Designing a minibinder against the co-chaperonin GroES

The target is GroES, the lid of the GroEL protein-folding chamber, here from a candidate-phylum bacterium. The site is mostly loop, mixing lysines with nonpolar residues.

Target sequence: MAQSEIRPLGNRVLVKPHDEEDTIAGGLLVPPSASDDKRPAIGEVLKLGIGKDKDGKPVVFQVKTGDTIYFKKYSPEEVEIDGEKFLILDADDILAVIK

Starting binder, 80 residues: SSGVEVKVEYDEYEDSFIVDIEDDDNQVVFEISLDEVREMVENKNLDILYKYLDYIAEYIPDVDVEEVYNKLKEELEKLQ

Modelled complex:
Amino acid sequence: MAQSEIRPLGNRVLVKPHDEEDTIAGGLLVPPSASDDKRPAIGEVLKLGIGKDKDGKPVVFQVKTGDTIYFKKYSPEEVEIDGEKFLILDADDILAVIK
Amino acid sequence: SSGVEVKVEYDEYEDSFIVDIEDDDNQVVFEISLDEVREMVENKNLDILYKYLDYIAEYIPDVDVEEVYNKLKEELEKLQ
Repeated sequence: MAQSEIRPLGNRVLVKPHDEEDTIAGGLLVPPSASDDKRPAIGEVLKLGIGKDKDGKPVVFQVKTGDTIYFKKYSPEEVEIDGEKFLILDADDILAVIK
Repeated sequence: SSGVEVKVEYDEYEDSFIVDIEDDDNQVVFEISLDEVREMVENKNLDILYKYLDYIAEYIPDVDVEEVYNKLKEELEKLQ
């Protein structure tokens, strides 16, 4: 419902964030940062942007729908629909794909 | 075709076809208007597809233009 109504545009992706108690692959908890929260955030790619880049070319992504990614924690725009939180972020802020 | 997946669906709200192409590493999602697809099919003129797919092939080299065309044509036929 909420996910299906959101389509990112251009060089952006829609991400479902993993909360701070979630773990990477296999259920391990990630400890919280004590003093400086610059560590990467984790989430799942739900949708890729439709459209063209600034040069009029289709945006080709190096991530795919369903991938788990690390990204810069404070770069995304938060969107909340019906109490469910999503992130829209620039693909350039994706740091890594977890295979 | 092996390693490349093509999906096409019609968006009735935008009167456009959403084309989703992926391989092992890359994915692209773009749209083509209903009018453009009709013109392409009626005239058997693939110029609009080559504009998109020539660029996409730099990243997804095994993309099959004829497969994309055929899937667009199939989705158009469902509307008619």

All structures and outcomes here are computed, and none has been checked by experiment. Each variant applies its edits to the working design, the best binder so far.

1. Q: What follows from Val28 to Ile, in strand 3?

A: The edit is computed to be unfavorable. Both side chains rest against target Val60, but binder Asp24 and Tyr52 lose their contacts with target Lys64 and Lys52, respectively. The extra bulk may shift the binder.

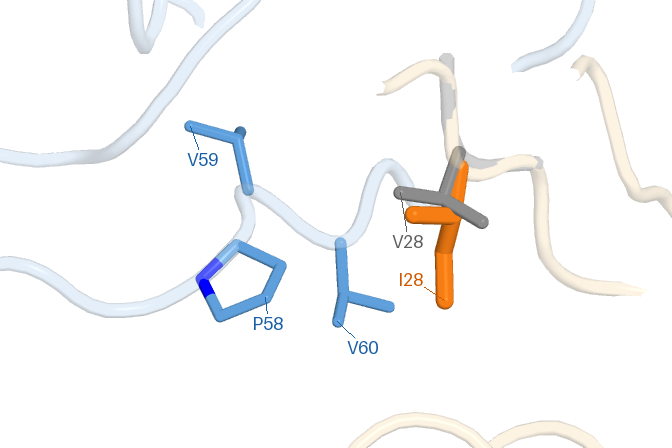
Val28 to Ile near target Pro58, Val59 and Val60, with the old side chain gray, the new one orange and target residues blue. Dashes in these pictures mark polar contacts in a single prediction; a bond that most other predictions lack is treated as absent in the text.

2. Q: How do Glu22 to Lys, in strand 2, and Gln27 to Met, in strand 3, fare?

A: They are predicted to be strongly deleterious, leaving no reliable binding arrangement. Glu22 forms a salt bridge with target Lys64, which lysine could repel. Gln27 hydrogen-bonds to the backbone of target Thr65, as methionine's side chain cannot. Either edit could be responsible.

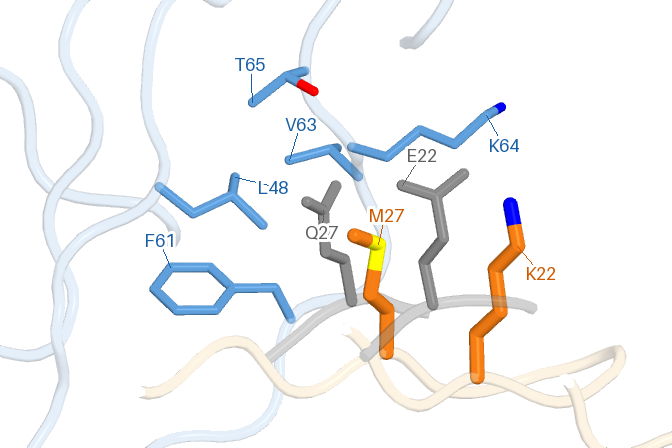
Gln27 to Met and Glu22 to Lys near target Leu48, Lys64 and Thr65.

3. Q: What about Phe30 to Gln, in strand 3, with Ile56 to Ala, in helix 2?

A: The variant comes out far behind in the prediction and cannot be placed with confidence. Phe30 only grazes target Ile50, while Ile56 leans on target Pro58. Alanine may remove nonpolar support, though neither edit is isolated.

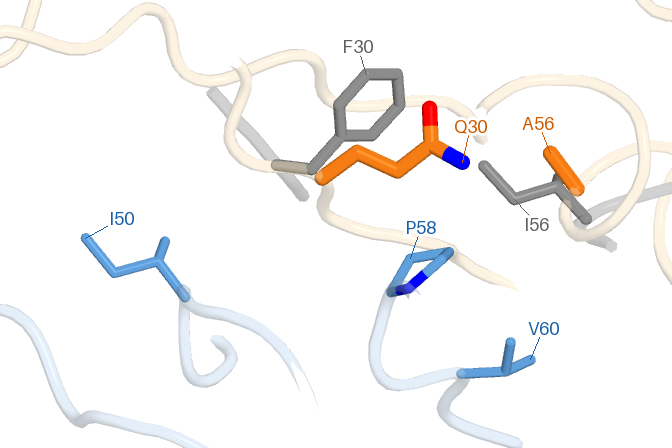
Phe30 to Gln and Ile56 to Ala near target Ile50, Pro58 and Val60.

4. Q: What do Ile18 to Ala and Glu22 to Leu do in strand 2?

A: A much weaker binder is expected, with its docking uncertain. The edits shorten a side chain that meets target Ile50 and remove the charge paired with target Lys64.

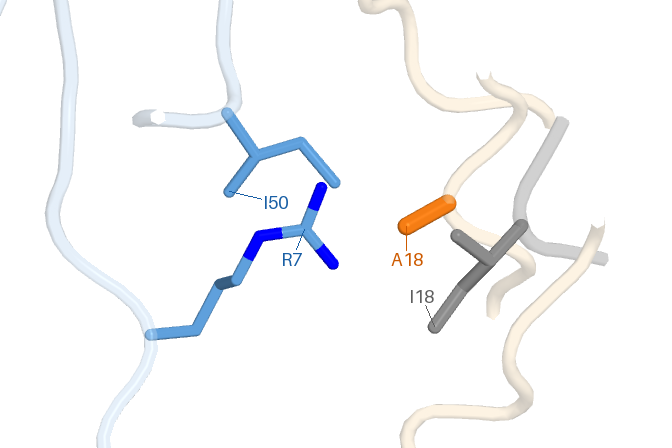
Ile18 to Ala near target Arg7 and Ile50.

5. Q: How does Gln27 to Trp fare?

A: It is computed to be highly unfavorable, and no dependable complex emerges. Gln27 lies against target Leu48 and Lys64, pairs backbones with target Phe61 and bonds to the backbone of target Thr65. A bulky ring probably cannot reproduce this slender amide's fit.

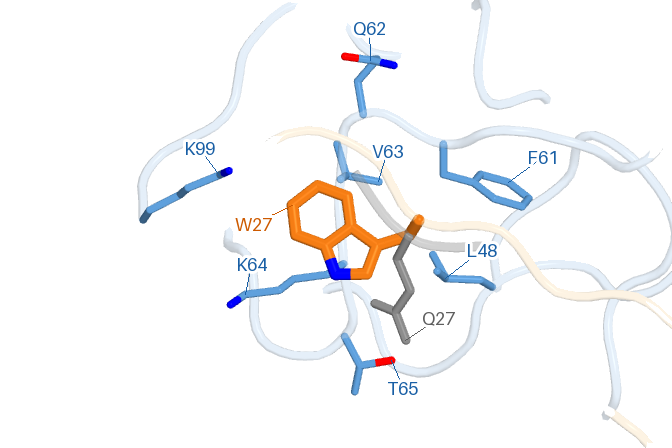
Gln27 to Trp near target Leu48, Phe61, Lys64 and Thr65.

6. Q: What follows from Glu9 to Asp, in strand 1?

A: The edit is predicted to be neutral and is not kept. A marginal contact with target Arg7 fades, while binder Asp11 gains a salt bridge to that arginine.

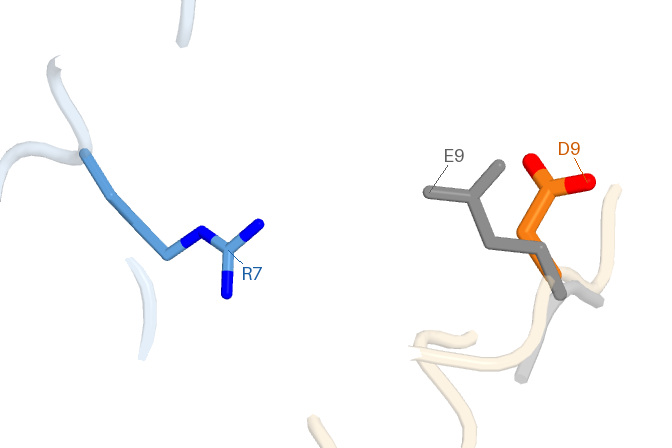
Glu9 to Asp near target Arg7.

7. Q: What about Phe30 to Leu with Ile56 to Leu?

A: This variant is expected to be a weaker binder. Leu30 reaches target Pro58, but Leu56 now only skims it, and binder Tyr52 leaves target Lys52 and Pro58. Looser helix packing may outweigh a new salt bridge from binder Asp11 to target Arg7.

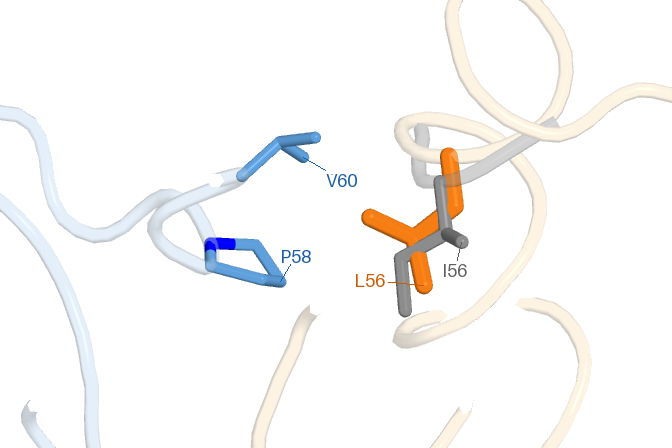
Ile56 to Leu near target Pro58 and Val60.

8. Q: What does Val28 to Thr do?

A: It is predicted to be beneficial and enters the working design. Threonine keeps the contact with target Val60 and adds a hydrogen bond to the backbone of target Val59. A hydroxyl on a valine-sized side chain likely satisfies the loop without crowding it.

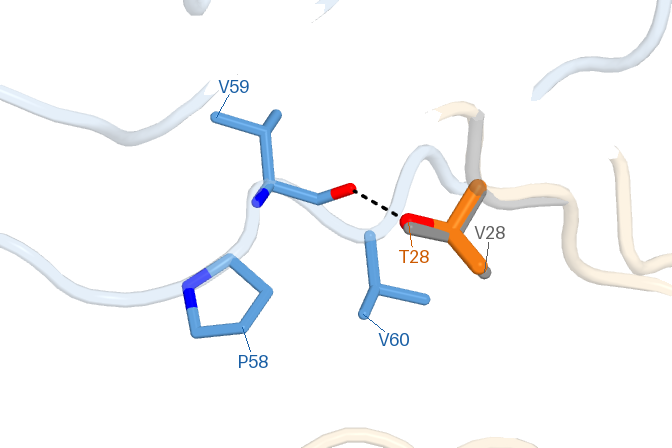
Val28 to Thr near target Pro58, Val59 and Val60.

9. Q: How do Asn26 to Met, in the loop before strand 3, and Tyr55 to Phe, in helix 2, fare?

A: They come out about level in the prediction and are set aside. Met26 keeps target Val60 and also reaches target Gln62. Phe55 meets target Lys57 and Pro58 as tyrosine does, suggesting the hydroxyl matters little.

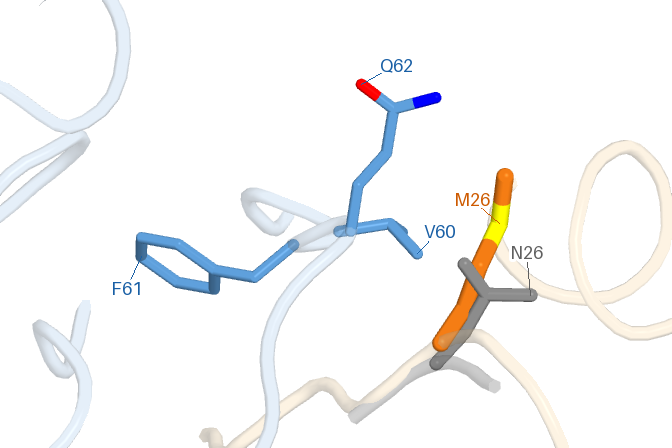
Asn26 to Met near target Val60, Phe61 and Gln62.

10. Q: What follows from Asn26 to Lys with Gln27 to His?

A: The pair is computed to be very unfavorable, without a trustworthy placement. Asn26 touches target Val60, and Gln27 bonds to target Thr65. Variant 5 makes losing glutamine the likelier cause, though the lysine may contribute.

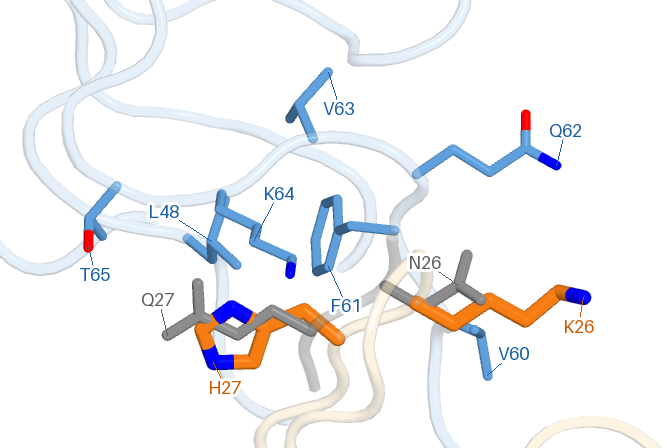
Gln27 to His and Asn26 to Lys near target Leu48, Val60, Lys64 and Thr65.

11. Q: What about Asn26 to His with the strand 3 edit Glu31 to Pro?

A: The variant comes out ahead in the prediction and becomes the working design. His26 spans target Val60 and Gln62, while position 31 moves from target Ile50 to Gly51. Binder Glu22 loses its salt bridge, and binder Val29 leaves target Ile50. The rings may fit the loops more closely, but neither earns sole credit, and Met26 also reaches target Gln62 in a neutral variant.

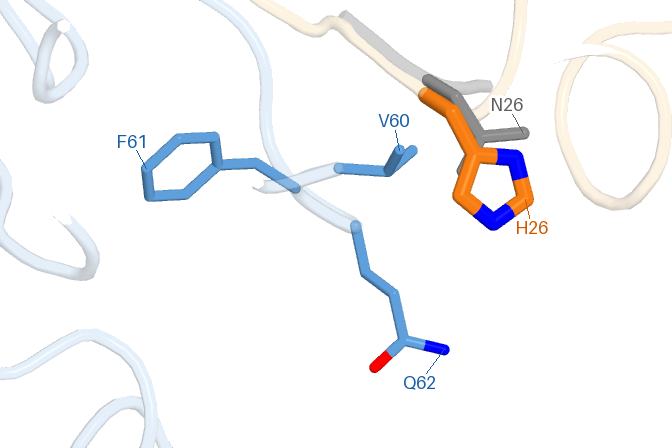
Asn26 to His near target Val60, Phe61 and Gln62.

12. Q: What do Gln27 to Arg and the helix 2 edit Tyr59 to Ala do?

A: They are predicted to be severely deleterious. Arg27 retains target Leu48 and Phe61 but loses target Lys64 and Thr65, and Ala59 hardly reaches target Val60, which tyrosine covers. Both losses plausibly count, despite the restored salt bridge at binder Glu22.

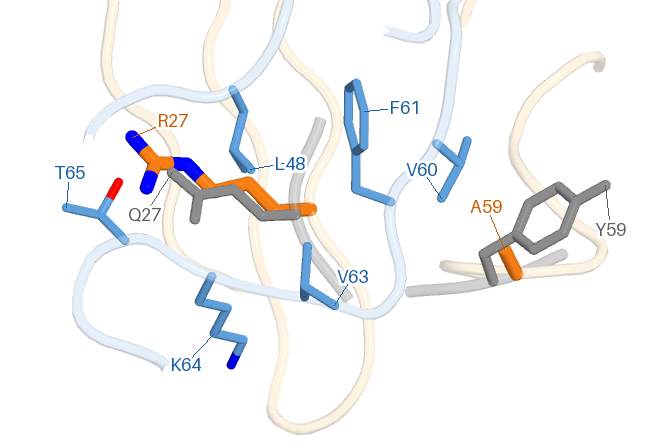
Gln27 to Arg and Tyr59 to Ala near target Leu48, Val60, Lys64 and Thr65.

13. Q: How does Ile18 to Val fare?

A: Binding is expected to be about the same, so Ile18 stays. Valine still meets target Ile50, and binder Val29 regains contact there, perhaps offsetting the smaller side chain.

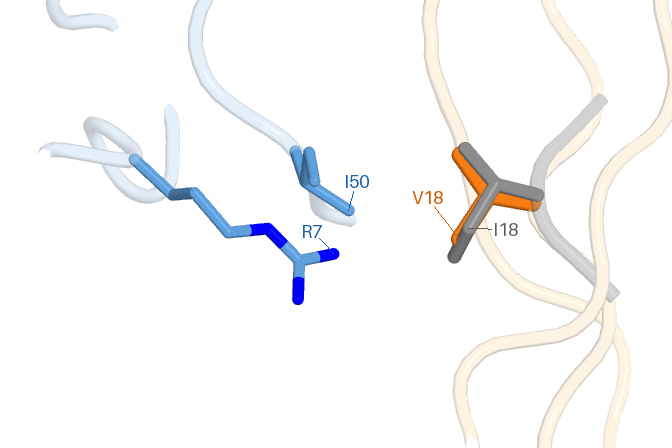
Ile18 to Val near target Arg7 and Ile50.

14. Q: What follows from Ile18 to Leu with Gln27 to His?

A: The prediction puts this variant far behind. Leu18 preserves contact with target Ile50, whereas His27 gives up target Lys64 and the bond to target Thr65, and binder Val29 leaves target Leu48. The resemblance to variant 12 points toward position 27.

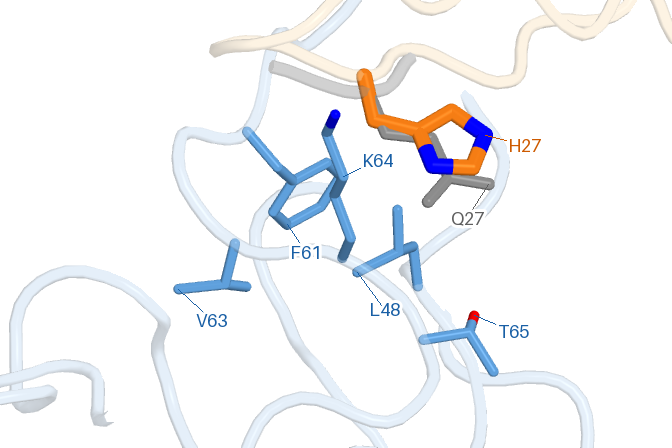
Gln27 to His near target Leu48, Phe61, Lys64 and Thr65.

15. Q: What about Glu22 to Val with Thr28 to Ser?

A: The pair is predicted to be neutral and is not adopted. Ser28 keeps the bond to target Val59, consistent with the hydroxyl being what matters, and Val22 still touches target Lys64. Binder Asp23 and Asp24 lose their backbone bonds to that lysine, possibly balanced by a salt bridge from binder Asp25 to target Lys99.

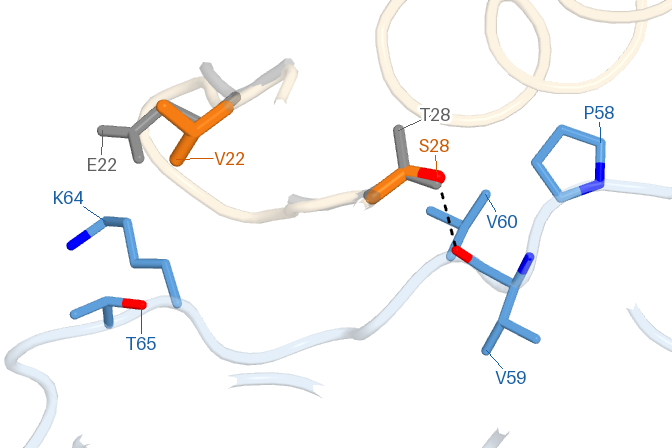
Thr28 to Ser and Glu22 to Val near target Val59, Val60 and Lys64.

16. Q: What do Phe30 to Tyr and the helix 2 edit Tyr52 to His do?

A: Together they are computed to be unfavorable. Position 30 trades packing against target Pro58 for a faint touch on target Gly51. His52 loses tyrosine's hydrogen bond and packing with target Lys52 and only brushes Pro58. Thinner coverage of this loop probably explains the setback.

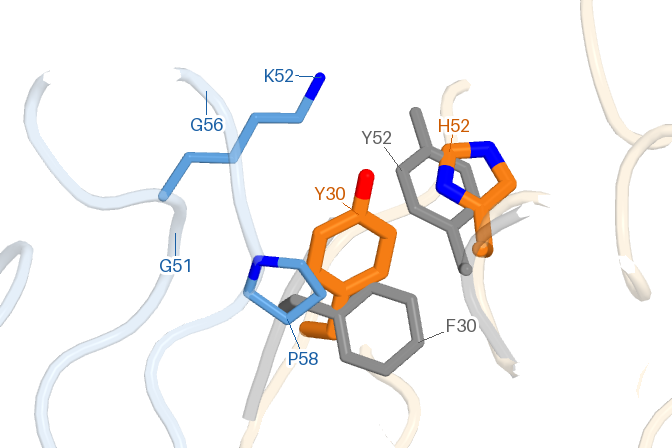
Tyr52 to His and Phe30 to Tyr near target Gly51, Lys52 and Pro58.

17. Q: How do Glu14 to Asp, in a loop, and Phe30 to Gln fare?

A: A stronger binder is expected, and both edits join the working design. Asp14 turns a glancing contact with target Arg7 into a salt bridge. Gln30 stays against target Pro58 and hydrogen-bonds to the backbones of target Gly51 and Val59, although binder Tyr52 loses its hydrogen bond. Either edit may supply the gain. Gln30 also appears in variant 3, so that result may reflect Ala56 or the earlier surrounding sequence.

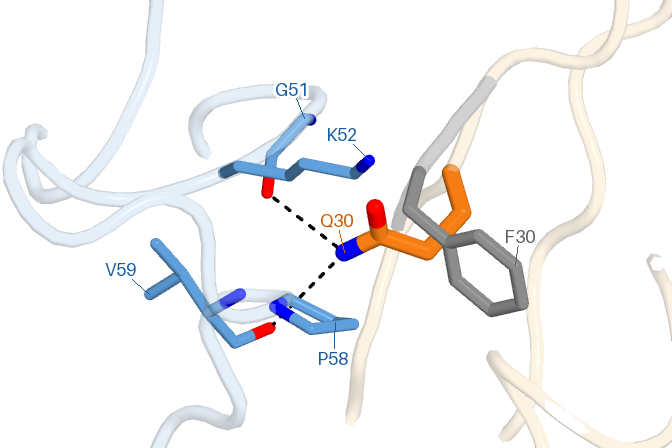
Phe30 to Gln near target Gly51, Pro58 and Val59.

18. Q: What follows from Gln27 to Phe with Tyr59 to Val?

A: The variant is expected to be a far weaker binder. Phe27 abandons glutamine's partners for target Val60 and Gln62, Val59 in the binder makes no lasting contact, and binder residues 22 to 24 release target Lys64. The binder appears to shift on the site.

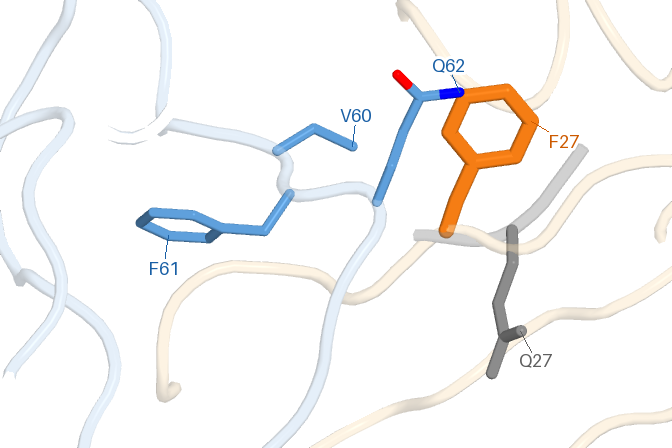
Gln27 to Phe near target Val60, Phe61 and Gln62, with the old binder laid onto the new pose.

The best design is variant 17, which comes out far ahead of the start in the prediction and has a confidently modelled interface. It carries Glu14 to Asp, Asn26 to His, Val28 to Thr, Phe30 to Gln and Glu31 to Pro.

Final sequence: SSGVEVKVEYDEYDDSFIVDIEDDDHQTVQPISLDEVREMVENKNLDILYKYLDYIAEYIPDVDVEEVYNKLKEELEKLQ

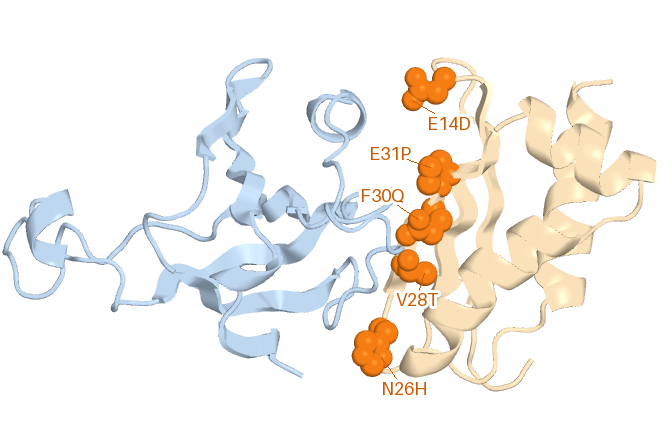
The final complex, with the target pale blue, the binder pale orange and side chains that differ from the start as orange spheres.

The predictions favor a binder whose strand 3 hydrogen-bonds to the target's loop backbone: glutamine at 27 for target Thr65, a small hydroxyl side chain at 28 for target Val59, and glutamine at 30 for target Gly51 and Val59. Gln30 is favored together with Asp14, which pairs with target Arg7, and His26 and Pro31 are likewise supported only as a pair.

They also favor keeping Ile56 and large aromatic side chains at binder positions 52, 55 and 59, the rings covering target Lys52, Lys57, Pro58 and Val60, though this evidence comes from paired edits. Binder positions 18 and 22 appear to tolerate valine. The changes to avoid are extra bulk at 28, smaller side chains at 52, 56 or 59, and above all replacing Gln27, since every variant that does so is predicted to be strongly deleterious.